Designing a minibinder against a SEC-C domain-containing protein

The target is a SEC-C domain-containing protein from Bacteroidota, and the sequence used may be a single domain of it.

Target sequence: MPISHEINAVLTNYSGLKQINENLVCGTIGLSDGDSYEIEANLSQYPKFFPSVKEVGGRIPVKMDRHVYPSSGNCCFTTRAKSQILLKTKVKSLLQFFDWILVPFFENNSFYEIHSHYFGEEYSHGENGIIESYKDILKIDDTLITAKTMIQATKSKFFKEHQNCYCGSGRRLRKCANGKHINYLRHLYLVDKDVIQSDLNSFKDSIDEFLESRQGY

Starting binder, 71 residues: MEELKKILEKLKGKSKEEIKKELDKLPKELDDFRFFLKMALVEGKLTPEKIIEIYKNSKDIREFMDNIAAQ

Computed backbone of the complex, before any changes:
């Protein structure tokens, strides 16, 4: 679907928005409860990643615990790896991004403003959030298994359904966890190799710090 | 893989700082593997002696990594 068709669908369904240039959509997002948010949505990375969205009406403090990156002012919806998985599985149009990712993000901020907490689960941000996202993709808690599986995913375009499961159970991948583990591995393989490698590189500094810290207390 | 074997043998009896220094001698092409070995020592809590044993009993790098992670 051409990007221009996707943008027109958004403008049709969100009448407060207008296209400023090739990659920029700005204006007002109205929520079903009557609340509204002023945004700038940069589409330059779409559809490889979610659009970069800034809330520009002063509603959301620029703080990590409010899910806004201090360095850029962009809203933090999820990790780059998870955004690619979603775009390849469930969020298959720009309009669906607005409906299913962006609007719920703002609804949750409105909820926080009333209740002083968010509805639902929050992700960690930074390098710790990156490893947690891959553990969540693979549905395991072991950091070494996660790292090995990420490295193997960067080295091969495909995996074999009859191979031993990544989880270390000794079961065949296709059969492990009633076929759930093969699906999780398929999701990992939807993430571009350069994204996985970039995420691995972010990991490397924390391991060096841990190796050094045992001597200091 | 001969360079890797030499590096692994040098890790015996060394401190974590010395192990980091020896692993940093691996060429840049093996950067992901250097990272994985550091993970095995830190998160996996494996000794260099155990890593060498697993290396000797593995037919290729993929099997080696799987065997390390299965510990």
């Amino acid at each position: 679907m051409p990007i221009s068709h996707e943008i027109n669908a958004v403008l049709t369904n969100y009448s407060g928005l207008k296209q400023i240039n090739e990659n920029l959509v700005c204006g007002t997002i109205g929520l079903s409860d009557g609340d509204s948010y002023e945004i700038e949505a940069n589409l330059s990375q779409y559809p490889k990643f979610f659009p970069s969205v800034k809330e520009v009406g002063g509603r959301i403090p620029v703080k990590m615990d409010r899910h806004v990156y201090p360095s850029s002012g962009n809203c933090c919806f999820t990790t780059r790896a998870k955004s690619q998985i979603l775009l390849k599985t469930k969020v298959k149009s720009l309009l669906q991004f607005f409906d299913w990712i962006l609007v719920p993000f703002f609804e949750n901020n409105s909820f926080y403003e009333i209740h002083s907490h968010y509805f639902g689960e929050e992700y960690s941000h930074g390098e710790n959030g990156i490893i947690e996202s891959y553990k969540d993709i693979l549905k395991i808690d072991d950091t070494l298994i996660t790292a090995k599986t990420m490295i193997q995913a960067t080295k091969s375009k495909f995996f074999k359904e009859h191979q031993n499961c990544y989880c270390g159970s000794g079961r065949r991948l296709r059969k492990c966890a009633n076929g759930k583990h093969i699906n999780y591995l398929r999701h990992l393989y939807l993430v571009d190799k350069d994204v996985i490698q970039s995420d691995l590189n972010s990991f490397k500094d924390s391991i060096d710090e841990f190796l050094e810290s045992r001597q200091g207390y | 893989m001969e360079e890797l074997k030499k590096i692994l043998e040098k890790l015996k009896g060394k401190s974590k700082e010395e192990i980091k220094k020896e692993l940093d001698k691996l060429p840049k092409e093996l950067d992901d593997f250097r990272f994985f070995l550091k993970m095995a020592l830190v998160e996996g809590k494996l000794t260099p002696e155990k890593i060498i044993e697993i290396y000797k009993n593995s037919k290729d790098i993929r099997e080696f990594m799987d065997n390390i992670a299965a510990q």

The site spans two largely helical stretches of the target, roughly D142 to K155 and L200 to Y217. All structures here are predicted, and each effect comes from comparing modelled interfaces, not from measurement. Every round makes swaps in the working design, the best binder so far, and is judged against it.

Q: What happens in round 1, when the binder takes K16R in helix 2, M39S in helix 3 and A69K in helix 5?

A: The calculation strongly disfavors it, and no reliable binding pose emerges. Originally, K16 rests on target L211, M39 on T143, L144 and I207, and A69 on I145 and K148. Serine may leave a nonpolar patch uncovered, and lysine at 69 may be repelled by K148, but the three effects cannot be separated.

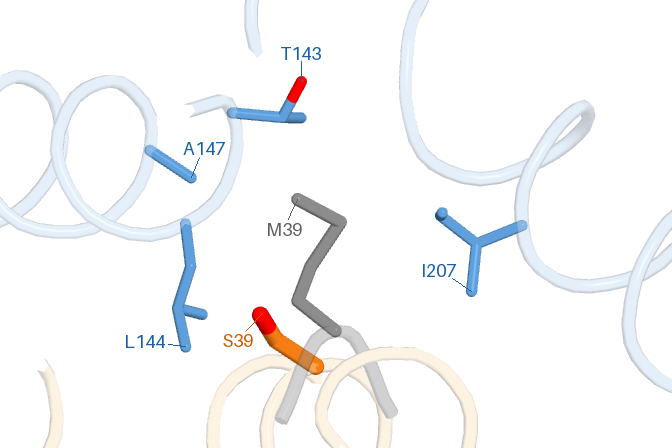
M39S, overlaid on the earlier pose, by target T143, L144 and I207, with the old side chain gray, the new one orange and target residues blue. Dashes in these pictures mark polar contacts in a single prediction; only those that persist from model to model count as bonds in the text.

Q: How does round 2 fare with D32G, F35N and K38R, all in helix 3?

A: It is heavily disfavored, with no trustworthy placement on the target. Binder D32 normally forms salt bridges with target K155 and K204, F35 nestles among A147, F203, K204 and I207, and K38 pairs with D208. Arginine keeps the charge, so losing the acid and the aromatic ring seems the likelier trouble.

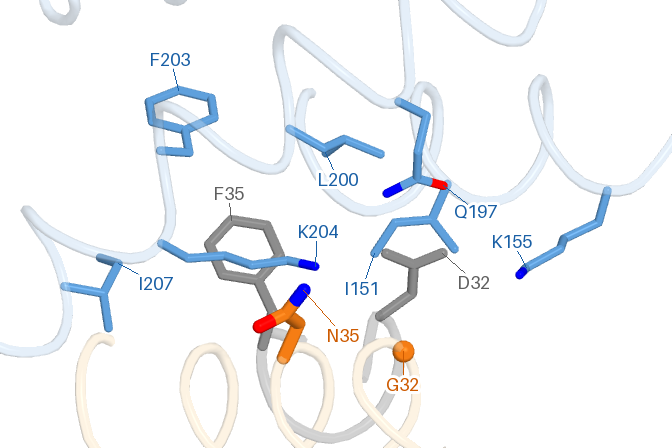
F35N and D32G, overlaid on the earlier pose, near target K155, F203, K204 and I207.

Q: Round 3 combines K16R, M39A and the loop swap G44R. What follows?

A: The calculation is essentially indifferent, so the working design stays. R16 loses steady contact with target L211, and A39 only grazes L144. However, R44 lies against L144 and forms a salt bridge with D142, perhaps offsetting those losses. Evidently neither K16R nor a small residue at 39 always wrecks the modelled complex.

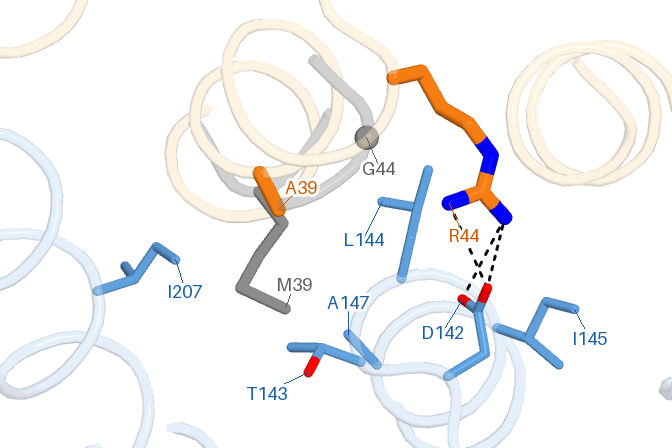
M39A and G44R beside target D142, T143, L144 and I207.

Q: What comes of F35R, F36L and A40G, along helix 3, in round 4?

A: The trio is strongly disfavored, and the model cannot dock it with confidence. Arginine puts a positive charge in binder F35's largely nonpolar seat, beside target K204. Leucine replaces the ring lying on L144 and K148, while glycine removes a light touch on L144 and tends to loosen helices. Any of these could contribute.

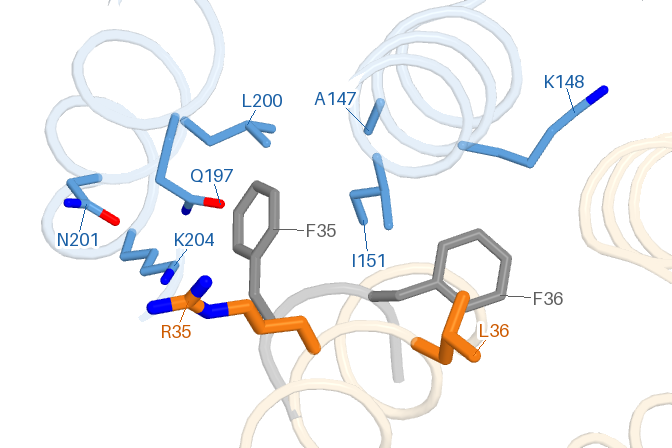
F35R and F36L, overlaid on the earlier pose, near target A147, K148, I151 and K204.

Q: Round 5 brings E17I in helix 2, D32F in helix 3 and D66Y in helix 5. What is the result?

A: The calculation disfavors it by a wide margin and leaves its pose uncertain. Binder E17 only brushes target E212, but D32 pairs with K155 and K204, and D66 pairs with K148 and hydrogen-bonds to Q152. Aromatic rings cannot make those salt bridges, which plausibly matters on a surface so rich in lysine.

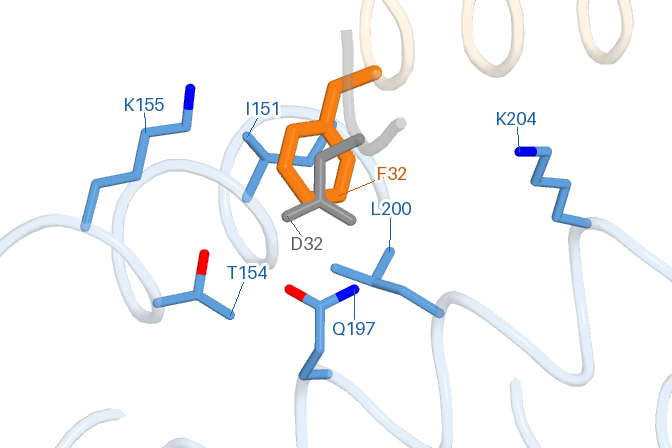
D32F near target I151, K155 and K204.

Q: How do K20E in helix 2, with F35Q and M39L in helix 3, do in round 6?

A: They are sharply disfavored, yielding no dependable complex. Binder K20 lies along target D208, L211 and E212, forming a salt bridge with E212, so glutamate there would face like charges. Glutamine makes position 35 polar. M39L is chemically the mildest swap, though its own effect is hidden here.

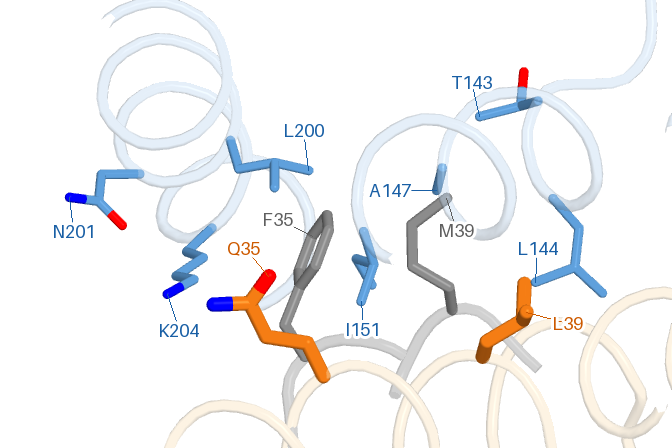
F35Q and M39L, overlaid on the earlier pose, near target T143, L144, A147 and K204.

Q: What does D32E do alone in round 7?

A: It is plainly disfavored by the calculation. Binder E32 still touches target I151 and pairs with K155, but the salt bridge to K204 is gone. Since the charge is unchanged, geometry is the likely cause: the shorter aspartate seems to hold its carboxylate where it can serve the lysines on either side.

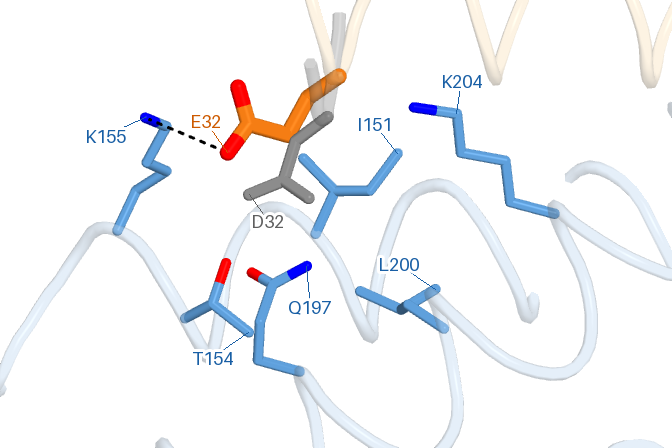
D32E with target I151, K155 and K204.

Q: And if round 8 joins D32E to D31N and D66G?

A: This version is strongly disfavored, and its position on the target is unresolved. Binder D31 ordinarily pairs with target K204, so neutralizing it alongside D32E may leave that lysine without an acidic partner. Glycine at 66 also gives up the links to K148 and Q152, so the added damage has no single identifiable source.

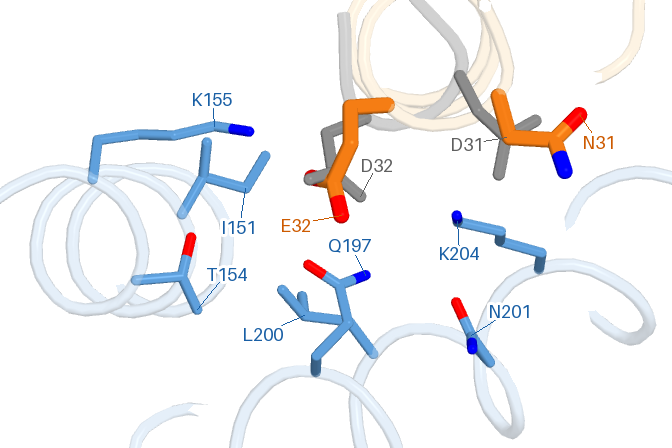
D32E and D31N, overlaid on the earlier pose, near target K155 and K204.

Q: Round 9 makes F36E, V42S and D66E. Where does that lead?

A: The calculation heavily disfavors it and finds no convincing arrangement. Binder F36 covers target L144 and K148, and V42 sits against F210 and L211. Making them charged and polar probably strips away nonpolar contact along helix 3. The longer acid at 66 cannot be judged separately.

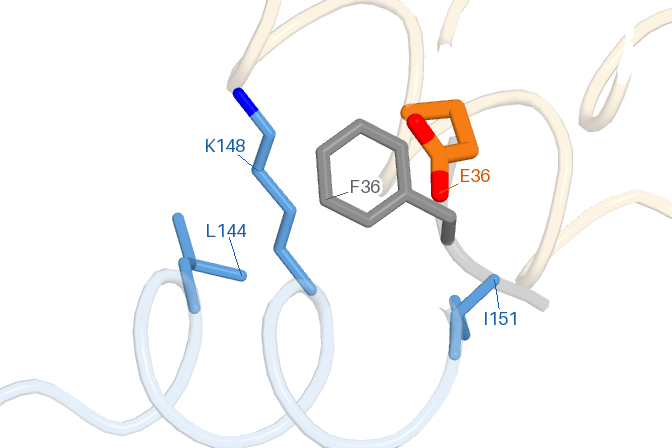
F36E beside target L144, K148 and I151.

Q: What is the effect of E17K, in helix 2, in round 10?

A: It is favored by the calculation and enters the working design. Binder K17 now settles against target E212, and its backbone hydrogen-bonds to that of L211. No salt bridge appears, but replacing an acid near E212 may let the helix sit closer. Elsewhere, K16 reaches F210 and V42 reaches I207, while F35 loses I207 and binder D24 comes near the like-charged D208.

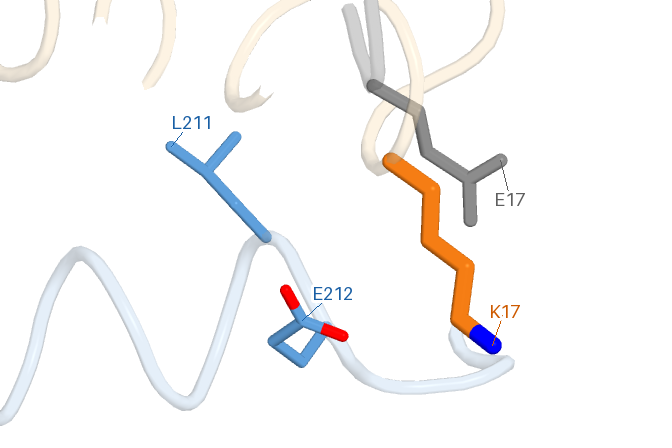
E17K next to target L211 and E212.

Q: How does round 11 turn out, with F36M and M39L in helix 3 and R62K in helix 5?

A: The calculation favors the set, and all three swaps are carried forward. Binder M36 keeps target L144 and K148 and adds A147 and I151. L39 holds T143 and I207 while gaining L144 and F203. F35 regains I207 as K38 loses it, and position 62 stays clear of the target. A snugger nonpolar fit is a reasonable reading, though no one swap can claim the credit.

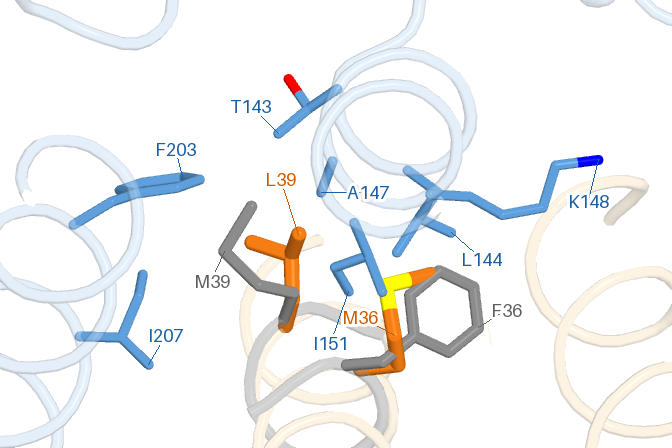
M39L and F36M among target L144, A147, I151, F203 and I207.

Q: Round 12 tries K45R, in the loop after helix 3. What changes?

A: The outcome is about even, and the swap is not kept. Lysine and arginine both form a salt bridge with target D142. Arginine also leans on L144, but that extra contact brings no clear computed benefit.

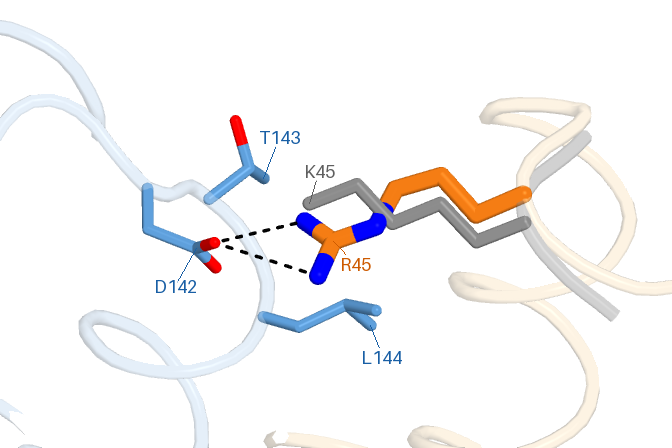
K45R by target D142, T143 and L144.

Q: What about D31Y, M36Y and V42W, all in helix 3, in round 13?

A: They are strongly disfavored, and the predicted pose becomes unreliable. Tyrosine at 31 cannot keep the salt bridge to target K204. Tyrosine at 36 brings a hydroxyl toward L144, A147 and I151, and tryptophan may be too bulky for valine's place against I207, F210 and L211. Lost charge and crowding are both possible causes.

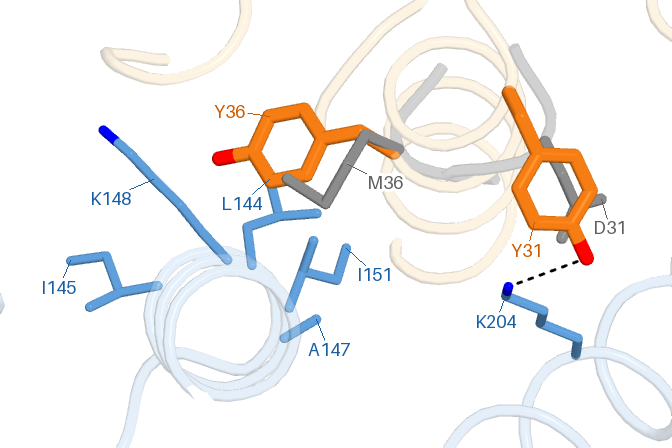
M36Y and D31Y near target L144, K148, I151 and K204.

Q: Round 14 combines M36F, K45R and, in helix 5, F64M. How does it compare?

A: It is favored by the calculation and becomes the working design. The restored binder F36 touches target L144 and K148 but gives up A147 and I151, while neighboring F35 picks up I151. R45 again meets D142 and L144, and position 64 has no steady target contact. K45R alone was neutral, and these contacts do not clearly explain the gain.

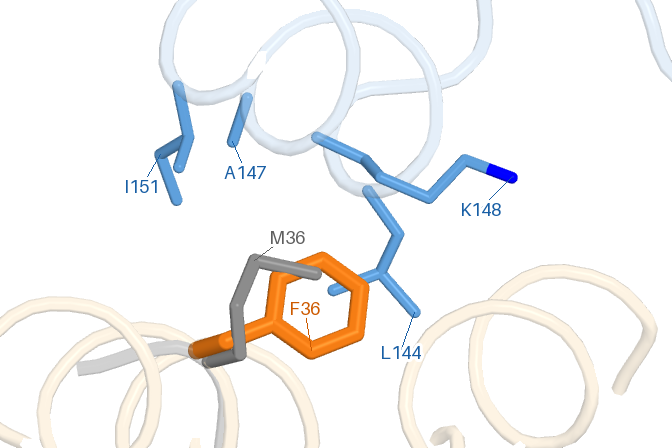
M36F against target L144, A147, K148 and I151.

Q: What does the loop swap L26I do in round 15?

A: The calculation shows no real preference, so L26 stays. Neither side chain steadily touches the target. Binder K16 loses its contact with target F210, at no evident cost.

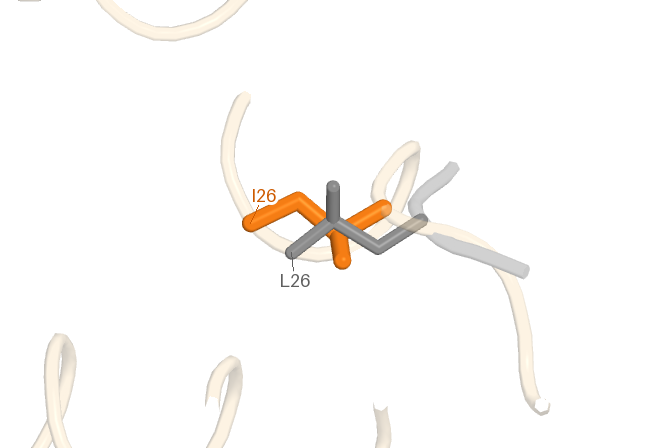
L26I, with no target residue near enough to draw.

Q: How does I52L, in helix 4, fare in round 16?

A: It is neither favored nor disfavored, and I52 remains. This position makes no lasting contact with the target, so exchanging similar nonpolar side chains probably leaves the interface undisturbed.

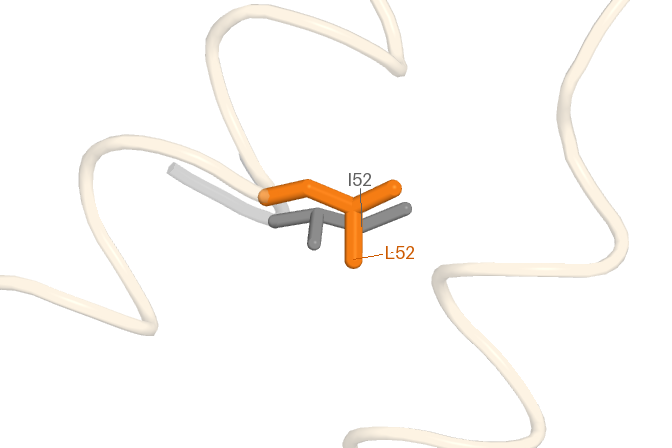
I52L, with no target residue in drawing range.

The best design overall comes from round 14. The calculation strongly favors it over the start and predicts its interface with confidence. It carries E17K, M39L, K45R, R62K and F64M, with position 36 back at phenylalanine.

Final binder: MEELKKILEKLKGKSKKEIKKELDKLPKELDDFRFFLKLALVEGRLTPEKIIEIYKNSKDIKEMMDNIAAQ

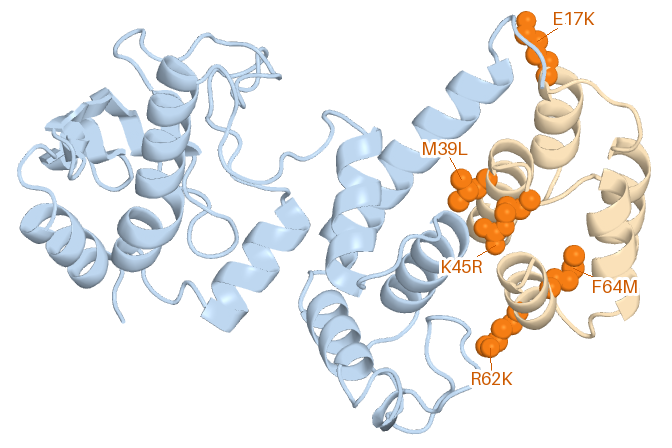
The whole final complex, with the target pale blue, the binder pale orange and side chains that differ from the start as orange spheres.

For this target, the predictions favor a nonpolar face on binder helix 3, bordered by matching charges. F35 sits against target A147, I151 and F203, phenylalanine or methionine at 36 covers L144, leucine at 39 reaches from L144 to I207, and V42 meets F210 and L211.

Around that face, they favor binder acids at 31, 32 and 66, toward target K204, K155 and K148, with aspartate preferred to glutamate at 32. Binder lysines at 17, 20 and 38 suit the acidic side around D208 and E212, and either lysine or arginine at 45 can pair with D142.

The predictions argue against polar or charged residues at 35, 36 and 42, tryptophan at 42, removing the binder's acids at 31, 32 and 66, and placing acids near target E212. Only the preferences at 17 and 32 rest on single swaps that shifted the outcome, while the rest are inferred from combined swaps and modelled contacts.